The target was a bacterial rubredoxin-like domain-containing protein.

Target sequence: MWYCRVCGLEYDYSPWGGDERTPDHSICECCGIEFGYEDHTISSTRNYRQQWLSAGSKWFDPKRRPNNWDVSSQLGQVPISYR

Starting nanobody, numbered sequentially along the chain: QVQLQESGGGLVQAGGSLRLSCAASERTYDIRVMGWFRQGPGKEREFAAAIDWFLGTTYYADSVKGRFTISRDNDKNTVYLQMNSLKPDDTAVYYCAADSRSDIERFRGPEEVAYWGQGTQVTVSS

Co-folded model of the target and the binder:
């Protein structure tokens, strides 16, 4: 399983490819990051995350939000190097 | 295709205020960033202000920071530019701009903007 660098949303494919260097430029349905832009570096990833959290951690596609969703639990899934 | 319609331009004395509006077509889901560029006489079109439609984050060029305020009305697909303390150097055609991508640094370059309005003239007299 793979995880969004910003919000920790679980994916059954890698948005950054098997080499972690080939982003697909799709948009995370939770935090709205475009894979391959602001999630490229640790500092830009953290900056986007802070902006997203300050805006209320809303889902980009609200229809995809699970029942009983908890942002703190999901953030625990963020890859350690991008925390 | 997204269509952008500006309004609110005009003639104003130095120190005065104007409010520009830009209405987007019904396809706001194709817009992530909206904002304003301006082009003064004999100058290149330059970034003035932008707002991230999803996050609500605002961005300003140094030349307008503190004097201009960008805001949005989610219900009307409209962004506003409140321009206070206007100077003769603010005289320009103001263009509404929009893009579907979230990268604000890309948006600051006019080459990266996907959608443009027709422009509205702002003239600030001394």
């Amino acid at each position: 399983m793979w995880y969004c660098r910003v919000c920790g949303l679980e994916y059954d494919y890698s948005p950054w490819g098997g080499d972690e260097r080939t982003p697909d430029h799709s948009i995370c349905e939770c935090c709205g990051i475009e894979f391959g832009y602001e999630d490229h570096t640790i500092s830009s990833t953290r900056n986007y995350r802070q902006q997203w959290l300050s805006a209320g951690s809303k889902w980009f596609d609200p229809k995809r939000r699970p029942n009983n969703w908890d942002v703190s639990s999901q953030l625990g899934q963020v890859p350690i190097s991008y925390r | 295709q997204v269509q952008l319609q500006e309004s609110g331009g005009g003639l104003v004395q130095a120190g005065g205020s104007l409010r520009l509006s830009c209405a987007a077509s019904e396809r706001t889901y194709d817009i992530r960033v909206m904002g304003w560029f301006r082009q003064g006489p004999g100058k290149e079109r330059e970034f003035a202000a932008a707002i991230d439609w999803f996050l609500g984050t605002t961005y300003y060029a140094d030349s307008v920071k503190g004097r201009f305020t960008i805001s949005r009305d989610n219900d009307k697909n409209t962004v506003y530019l409140q321009m206070n303390s206007l100077k003769p150097d603010d005289t320009a055609v103001y263009y509404c701009a929009a893009d579907s991508r979230s990268d604000i640094e890309r948006f600051r370059g006019p080459e990266e903007v996907a959608y443009w309005g027709q422009g509205t003239q702002v003239t600030v007299s001394s």

All structures and binding effects here were computed rather than measured, and could be mistaken.

Candidate 1 was D103->A + E105->Q, in CDR3. D103 had only grazed target Y37, and E105 had no steady contact. This variant was predicted to be a stronger binder than the starting design and became the template. Both new residues packed on Y37, while binder R101 lost its contacts with that ring and binder R106 gained a salt bridge to target E34. Removing negative charge probably suited a surface bearing E34 and E38.

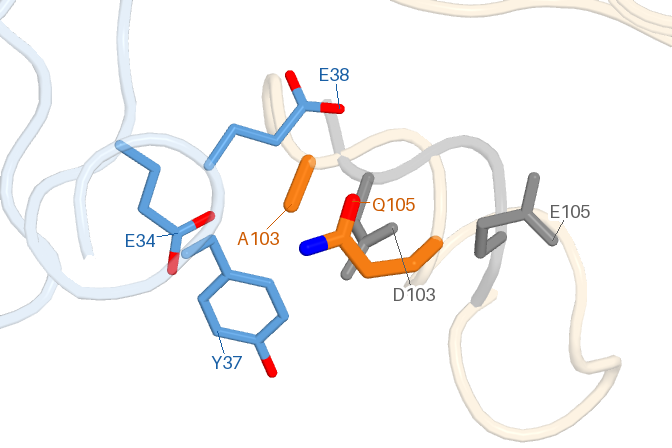
D103->A + E105->Q near target E34, Y37 and E38, with old side chains gray, new ones orange and target residues blue. Throughout, dashed lines are the polar contacts of just the one model drawn; the text counts only contacts that most of the models share.

Candidate 2 was F54->T + S102->Y. In CDR2, F54 had packed against target C31, W52, K58, W59 and F60; in CDR3, S102 had brushed target I27, G32 and E34. The predicted binding verdict was strongly unfavorable, and the binder could not be placed reliably. Threonine was probably too small for that aromatic patch, though the bulky tyrosine may also have interfered.

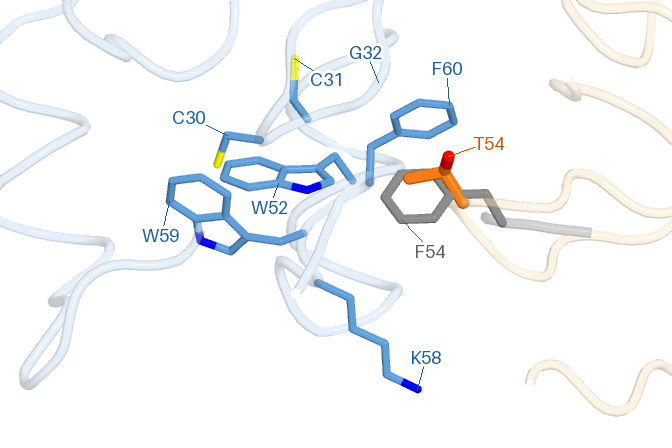
F54->T beside target C31, W52, K58, W59 and F60.

Candidate 3 was R32->N + L55->T. R32, in CDR1, had hydrogen-bonded to the target's G32 backbone and Y48 and lain against F60. L55, in CDR2, had packed on target Y48 and W52. Compared with the template, this binder showed a large predicted loss of affinity. No dependable pose emerged. Asparagine likely lacked arginine's reach, and threonine offered the rings less hydrophobic surface.

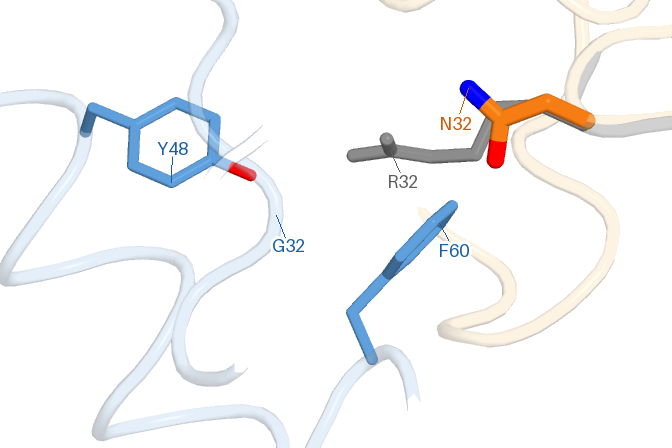
R32->N, overlaid on the template's pose, with target G32, Y48 and F60.

Candidate 4 was R32->S + T57->L + R106->Y. R32 had linked target G32 and Y48, T57 in CDR2 had rested on target Q51, and R106 had paired with target E34 while packing on Y37. The variant was modelled as a much weaker binder, with an uncertain position. Losing both arginines plausibly removed polar anchors from separate loops.

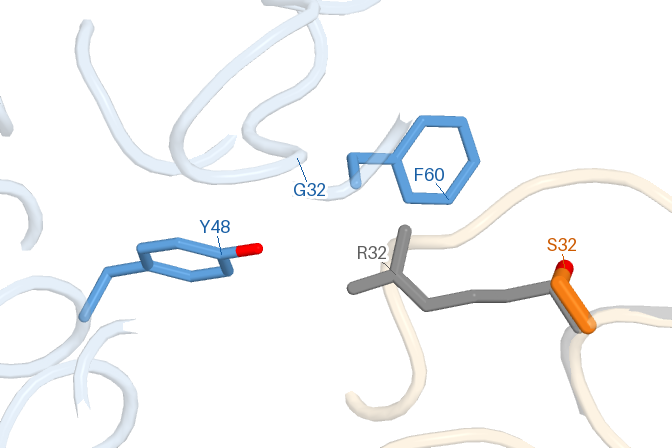
R32->S, overlaid on the template's pose, near target G32, Y48 and F60.

Candidate 5 was F54->S + Y59->L, in CDR2. F54 had occupied the patch around target W52 and F60, whereas binder Y59 had no lasting contact. The computed verdict on binding was heavily unfavorable, and no convincing complex formed. Swapping the phenyl ring for a small polar group was the likelier cause.

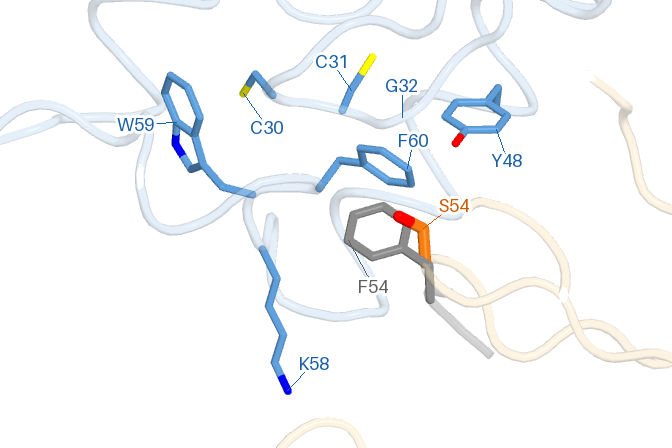
F54->S among target C31, Y48, K58, W59 and F60.

Candidate 6 was S102->T + R106->N. S102 had lightly touched target I27, G32 and E34, and R106 had engaged target E34 and Y37. Against the template, predicted affinity fell. N106 hydrogen-bonded to Y37, T102 remained only in glancing contact, and binder A103 gained packing on target E38. These contacts apparently did not make up for the missing salt bridge.

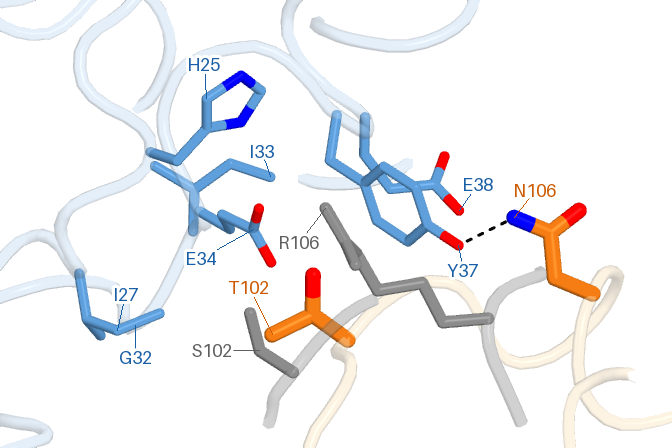
S102->T + R106->N near target I27, G32, E34, Y37 and E38.

Candidate 7 was F54->L + L55->P + A103->G. F54 and L55 had covered the target's aromatic patch, and A103 had packed on target Y37. This variant was expected to bind far more weakly than the template, and its pose was unresolved. Each edit trimmed a packing side chain, and proline may also have distorted CDR2.

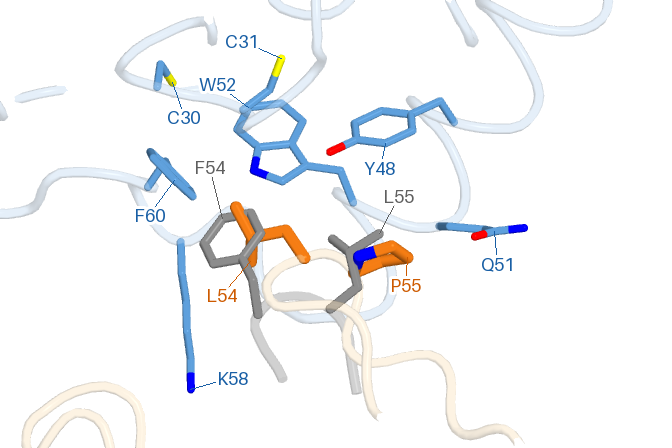
F54->L + L55->P against target C31, Y48, W52, K58 and F60.

Candidate 8 was R32->F + R101->M + S102->Y. R32 had bonded to target G32 and Y48, R101 had no steady partner in this template, and S102 had barely reached the target. The predicted verdict was very unfavorable, with no trustworthy placement. Phenylalanine could not donate arginine's hydrogen bonds, and tyrosine may have crowded position 102.

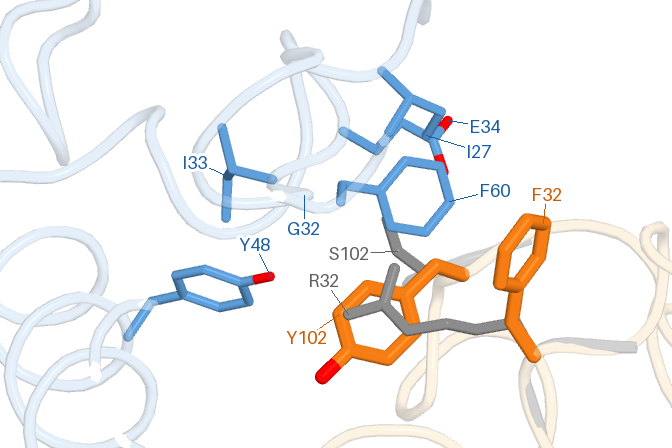
S102->Y + R32->F, overlaid on the template's pose, with target I27, G32, E34, Y48 and F60.

Candidate 9 was R101->N + R106->D. R101 had lacked a stable contact, while R106 had formed the salt bridge to target E34 and packed on Y37. Relative to the template, modelled affinity dropped sharply, and the binding mode was undefined. Removing positive charges and placing a carboxylate near E34 probably turned attraction into repulsion.

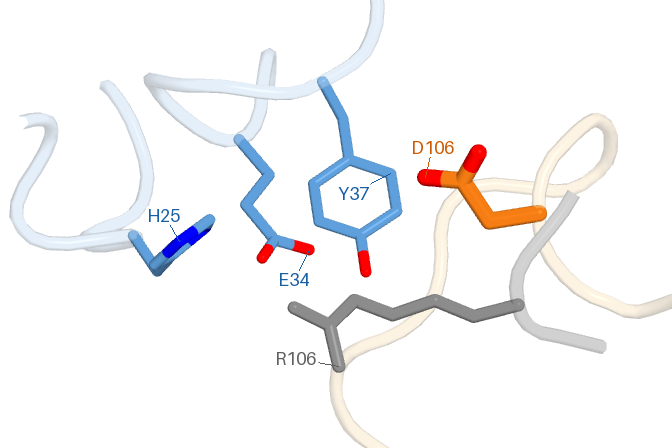
R106->D, overlaid on the template's pose, near target H25, E34 and Y37.

Candidate 10 was T57->N + Y59->F. T57 had packed on target Q51, and binder Y59 had made no consistent contact. The variant was predicted to bind about as well as the template, which was retained. N57 hydrogen-bonded to Q51, and F59 still had no steady partner. Trading packing for a hydrogen bond seemed an even exchange there.

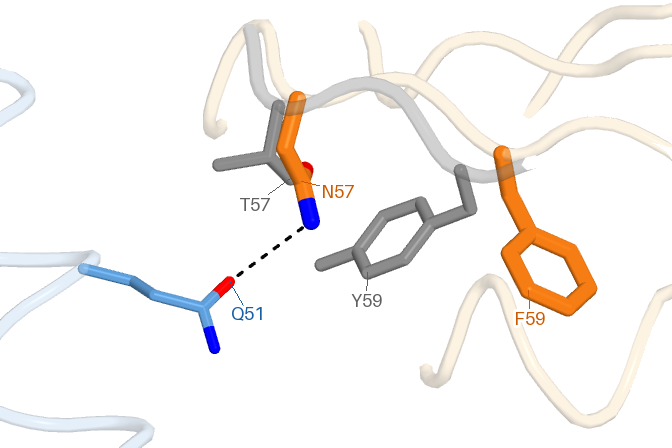
T57->N + Y59->F beside target Q51.

Candidate 11 was F54->M + R106->T. F54 had sat against the target's aromatic patch, and R106 against target E34 and Y37. The modelled verdict was strongly unfavorable, and the binder found no reliable pose. Methionine, though hydrophobic, probably could not substitute for a flat ring, and threonine could not pair with E34 as arginine had.

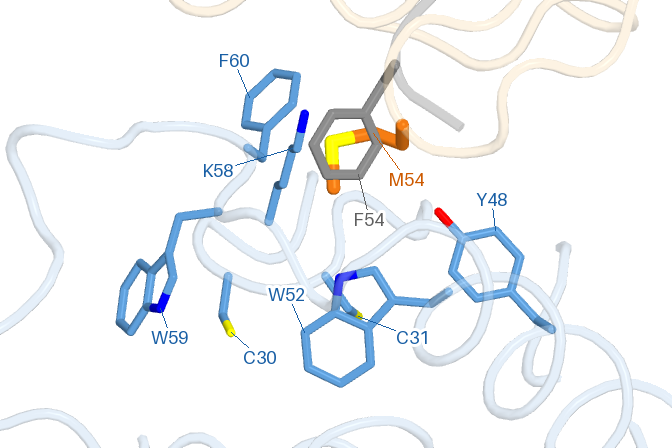
F54->M among target C31, Y48, W52, K58, W59 and F60.

Candidate 12 was R32->G + T57->N. R32 had contacted target G32, Y48 and F60, and T57 had touched target Q51. Compared with the template, predicted affinity was much lower, and the complex was poorly defined. Since T57->N had been tolerated in candidate 10, deleting the arginine side chain was the probable cause.

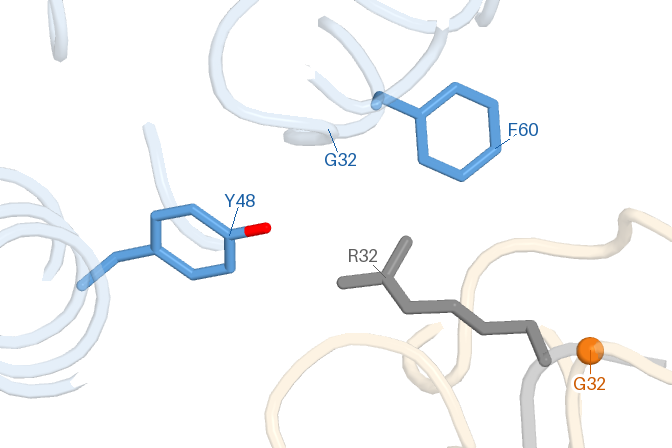
R32->G near target G32, Y48 and F60.

Candidate 13 was Y29->R + W53->L, in CDR1 and CDR2 respectively. Neither old residue had steadily touched the target. This variant was a stronger predicted binder, and both edits were carried into the template. Neither new residue made a steady contact either, so the contacts did not explain the gain.

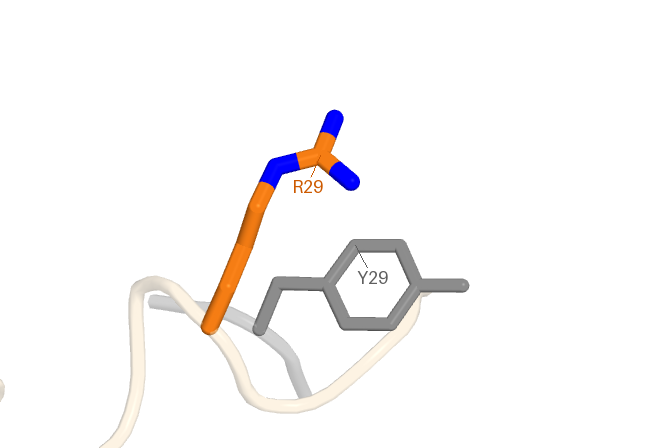
Y29->R, with no target residue close enough to draw.

Candidate 14 was R32->L + F54->M + S102->V. R32 had bonded to target G32 and Y48, F54 had packed around target W52 and F60, and S102 now had no regular contact. The computed verdict was markedly unfavorable, with no credible pose. Aliphatic replacements presumably supplied neither the hydrogen bonds nor the ring packing.

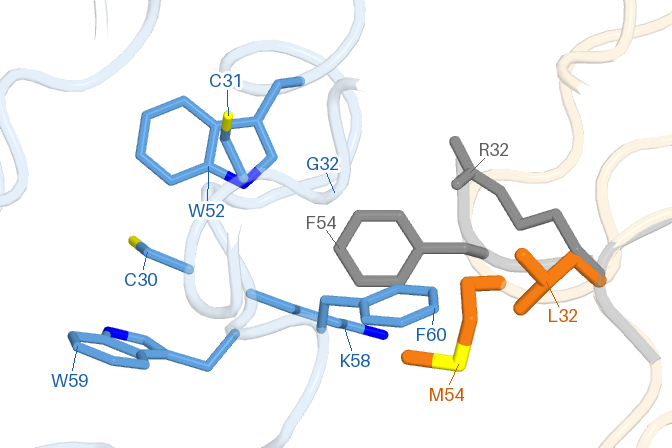
F54->M + R32->L, overlaid on the template's pose, with target G32, W52, K58, W59 and F60.

Candidate 15 was R32->I + F54->M + R108->M. R32 and F54 had both leaned on target F60 alongside their other partners, while R108 in CDR3 had no steady contact. Against the template, the binder showed a steep loss of predicted affinity and could not be positioned with confidence. The likely cause was again the changes at 32 and 54, leaving the role of R108 unknown.

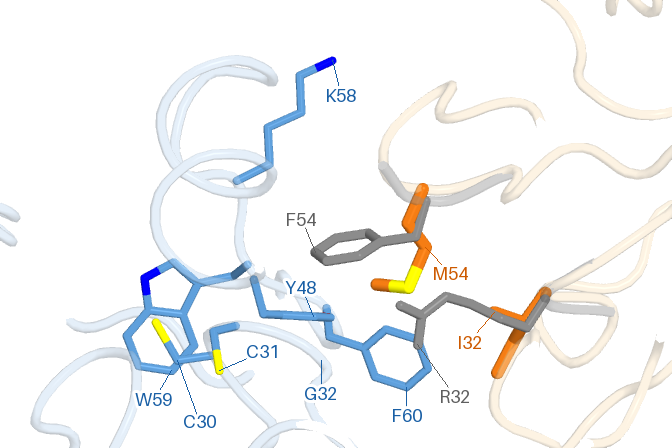
F54->M + R32->I, overlaid on the template's pose, with target G32, Y48, K58, W59 and F60.

Candidate 16 was I31->L + S100->H + G109->R, the first in CDR1 and the others in CDR3. None of the old residues had held a target contact. The variant was predicted to be a much stronger binder and became the template. Of the new residues, only H100 reached the target, skimming I27. Elsewhere, binder F54 left target C31 but gained a backbone hydrogen bond to K58, binder Y59 bonded to target Q51, and binder S102 bonded to the target's G32 backbone. The edits may have acted together to settle the loops.

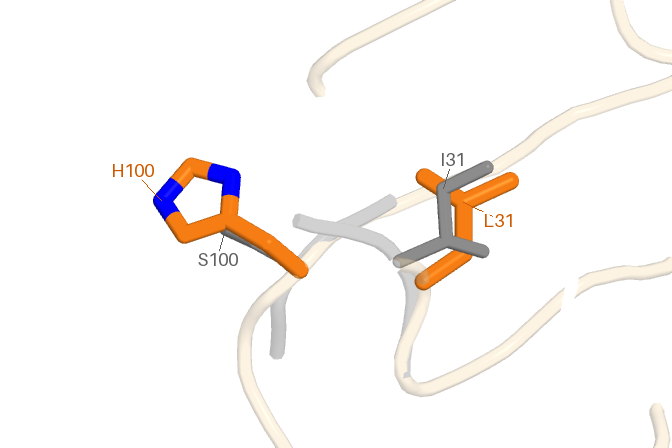
S100->H + I31->L, with no target residue near enough to show.

Candidate 17 was R101->S + A103->H + Q105->E. In this template, R101 had bonded to the target's H25 backbone and formed a salt bridge with E34. A103 had made a backbone hydrogen bond to E34 and packed on E34 and Y37, while Q105 had packed on and bonded to target Y37 and E38. The predicted verdict was strongly unfavorable. S101 and E105 barely met the target, and H103 kept only Y37 packing. CDR2 also shifted, gaining packing through F54 and L55 but losing hydrogen bonds to target K58 and Q51. A more negative CDR3 probably fitted the acidic surface poorly.

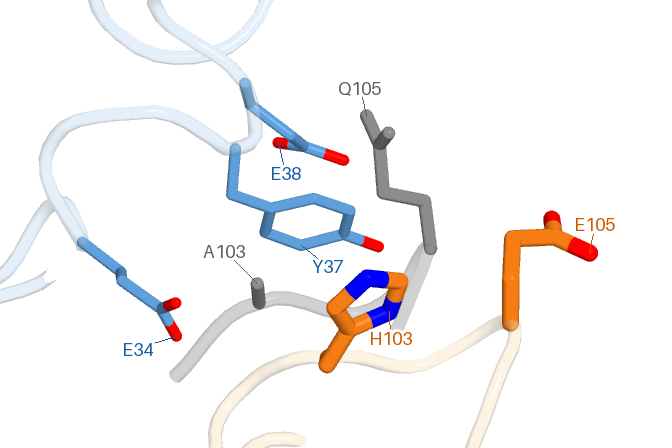
A103->H + Q105->E near target E34, Y37 and E38.

Candidate 18 was M34->V + E112->N, in CDR1 and CDR3 respectively. Neither binder residue had a steady target contact. Compared with the template, computed affinity fell substantially. The replacements also stayed off the target, yet binder R106 lost its salt bridge to target E34. The original residues may have supported the loops from within, although the contacts did not establish this.

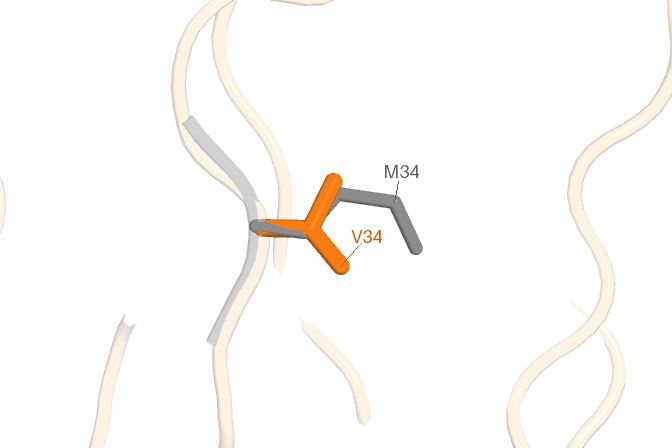
M34->V, with no target residue within drawing range.

Candidate 19 was R32->Y + L55->D. R32 had hydrogen-bonded to target G32 and Y48, and L55 had packed on target Y48 and W52. This variant was a far weaker predicted binder than the template, without a dependable pose. Tyrosine likely could not reproduce arginine's bonding geometry, and aspartate put a charge against hydrophobic rings.

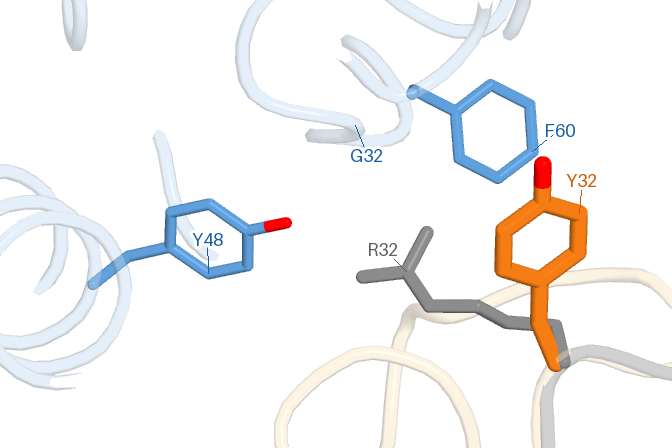
R32->Y, overlaid on the template's pose, near target G32, Y48 and F60.

The best design was candidate 16, carrying Y29->R + I31->L + W53->L + S100->H + D103->A + E105->Q + G109->R. It was predicted to bind far better than the start, with a confidently modelled interface.

Final sequence: QVQLQESGGGLVQAGGSLRLSCAASERTRDLRVMGWFRQGPGKEREFAAAIDLFLGTTYYADSVKGRFTISRDNDKNTVYLQMNSLKPDDTAVYYCAADHRSAIQRFRRPEEVAYWGQGTQVTVSS

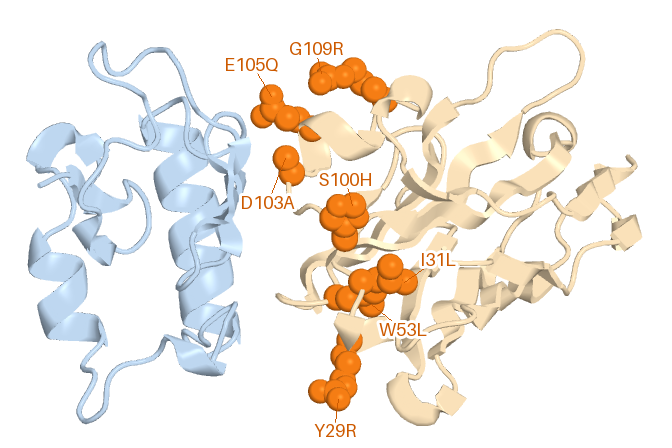
The final complex, with the target pale blue, the binder pale orange and side chains differing from the start as orange spheres.

The predictions favored a binder that served both the target's aromatic patch and its acidic stretch. At the patch, they favored arginine at binder position 32 to bond with target G32 and Y48, phenylalanine at 54 against target K58, W59 and F60, and leucine at 55 against target Y48 and W52. Every candidate altering these positions lost its pose, although each carried more than one edit. Binder T57 and Y59 added contacts with target Q51, and asparagine seemed acceptable at 57.

Along the acidic stretch, the predictions favored arginines at binder 101 and 106 for target E34, small residues at 102 and 103, and neutral glutamine at 105 for target Y37 and E38, with backbone hydrogen bonds running from S102 through Q105. They disfavored acidic side chains in this part of CDR3, bulk at 102 or 103, and shrinking the hydrophobic pair at 54 and 55. Edits outside direct contact moved predicted affinity in both directions, so those positions could not be treated as free to change.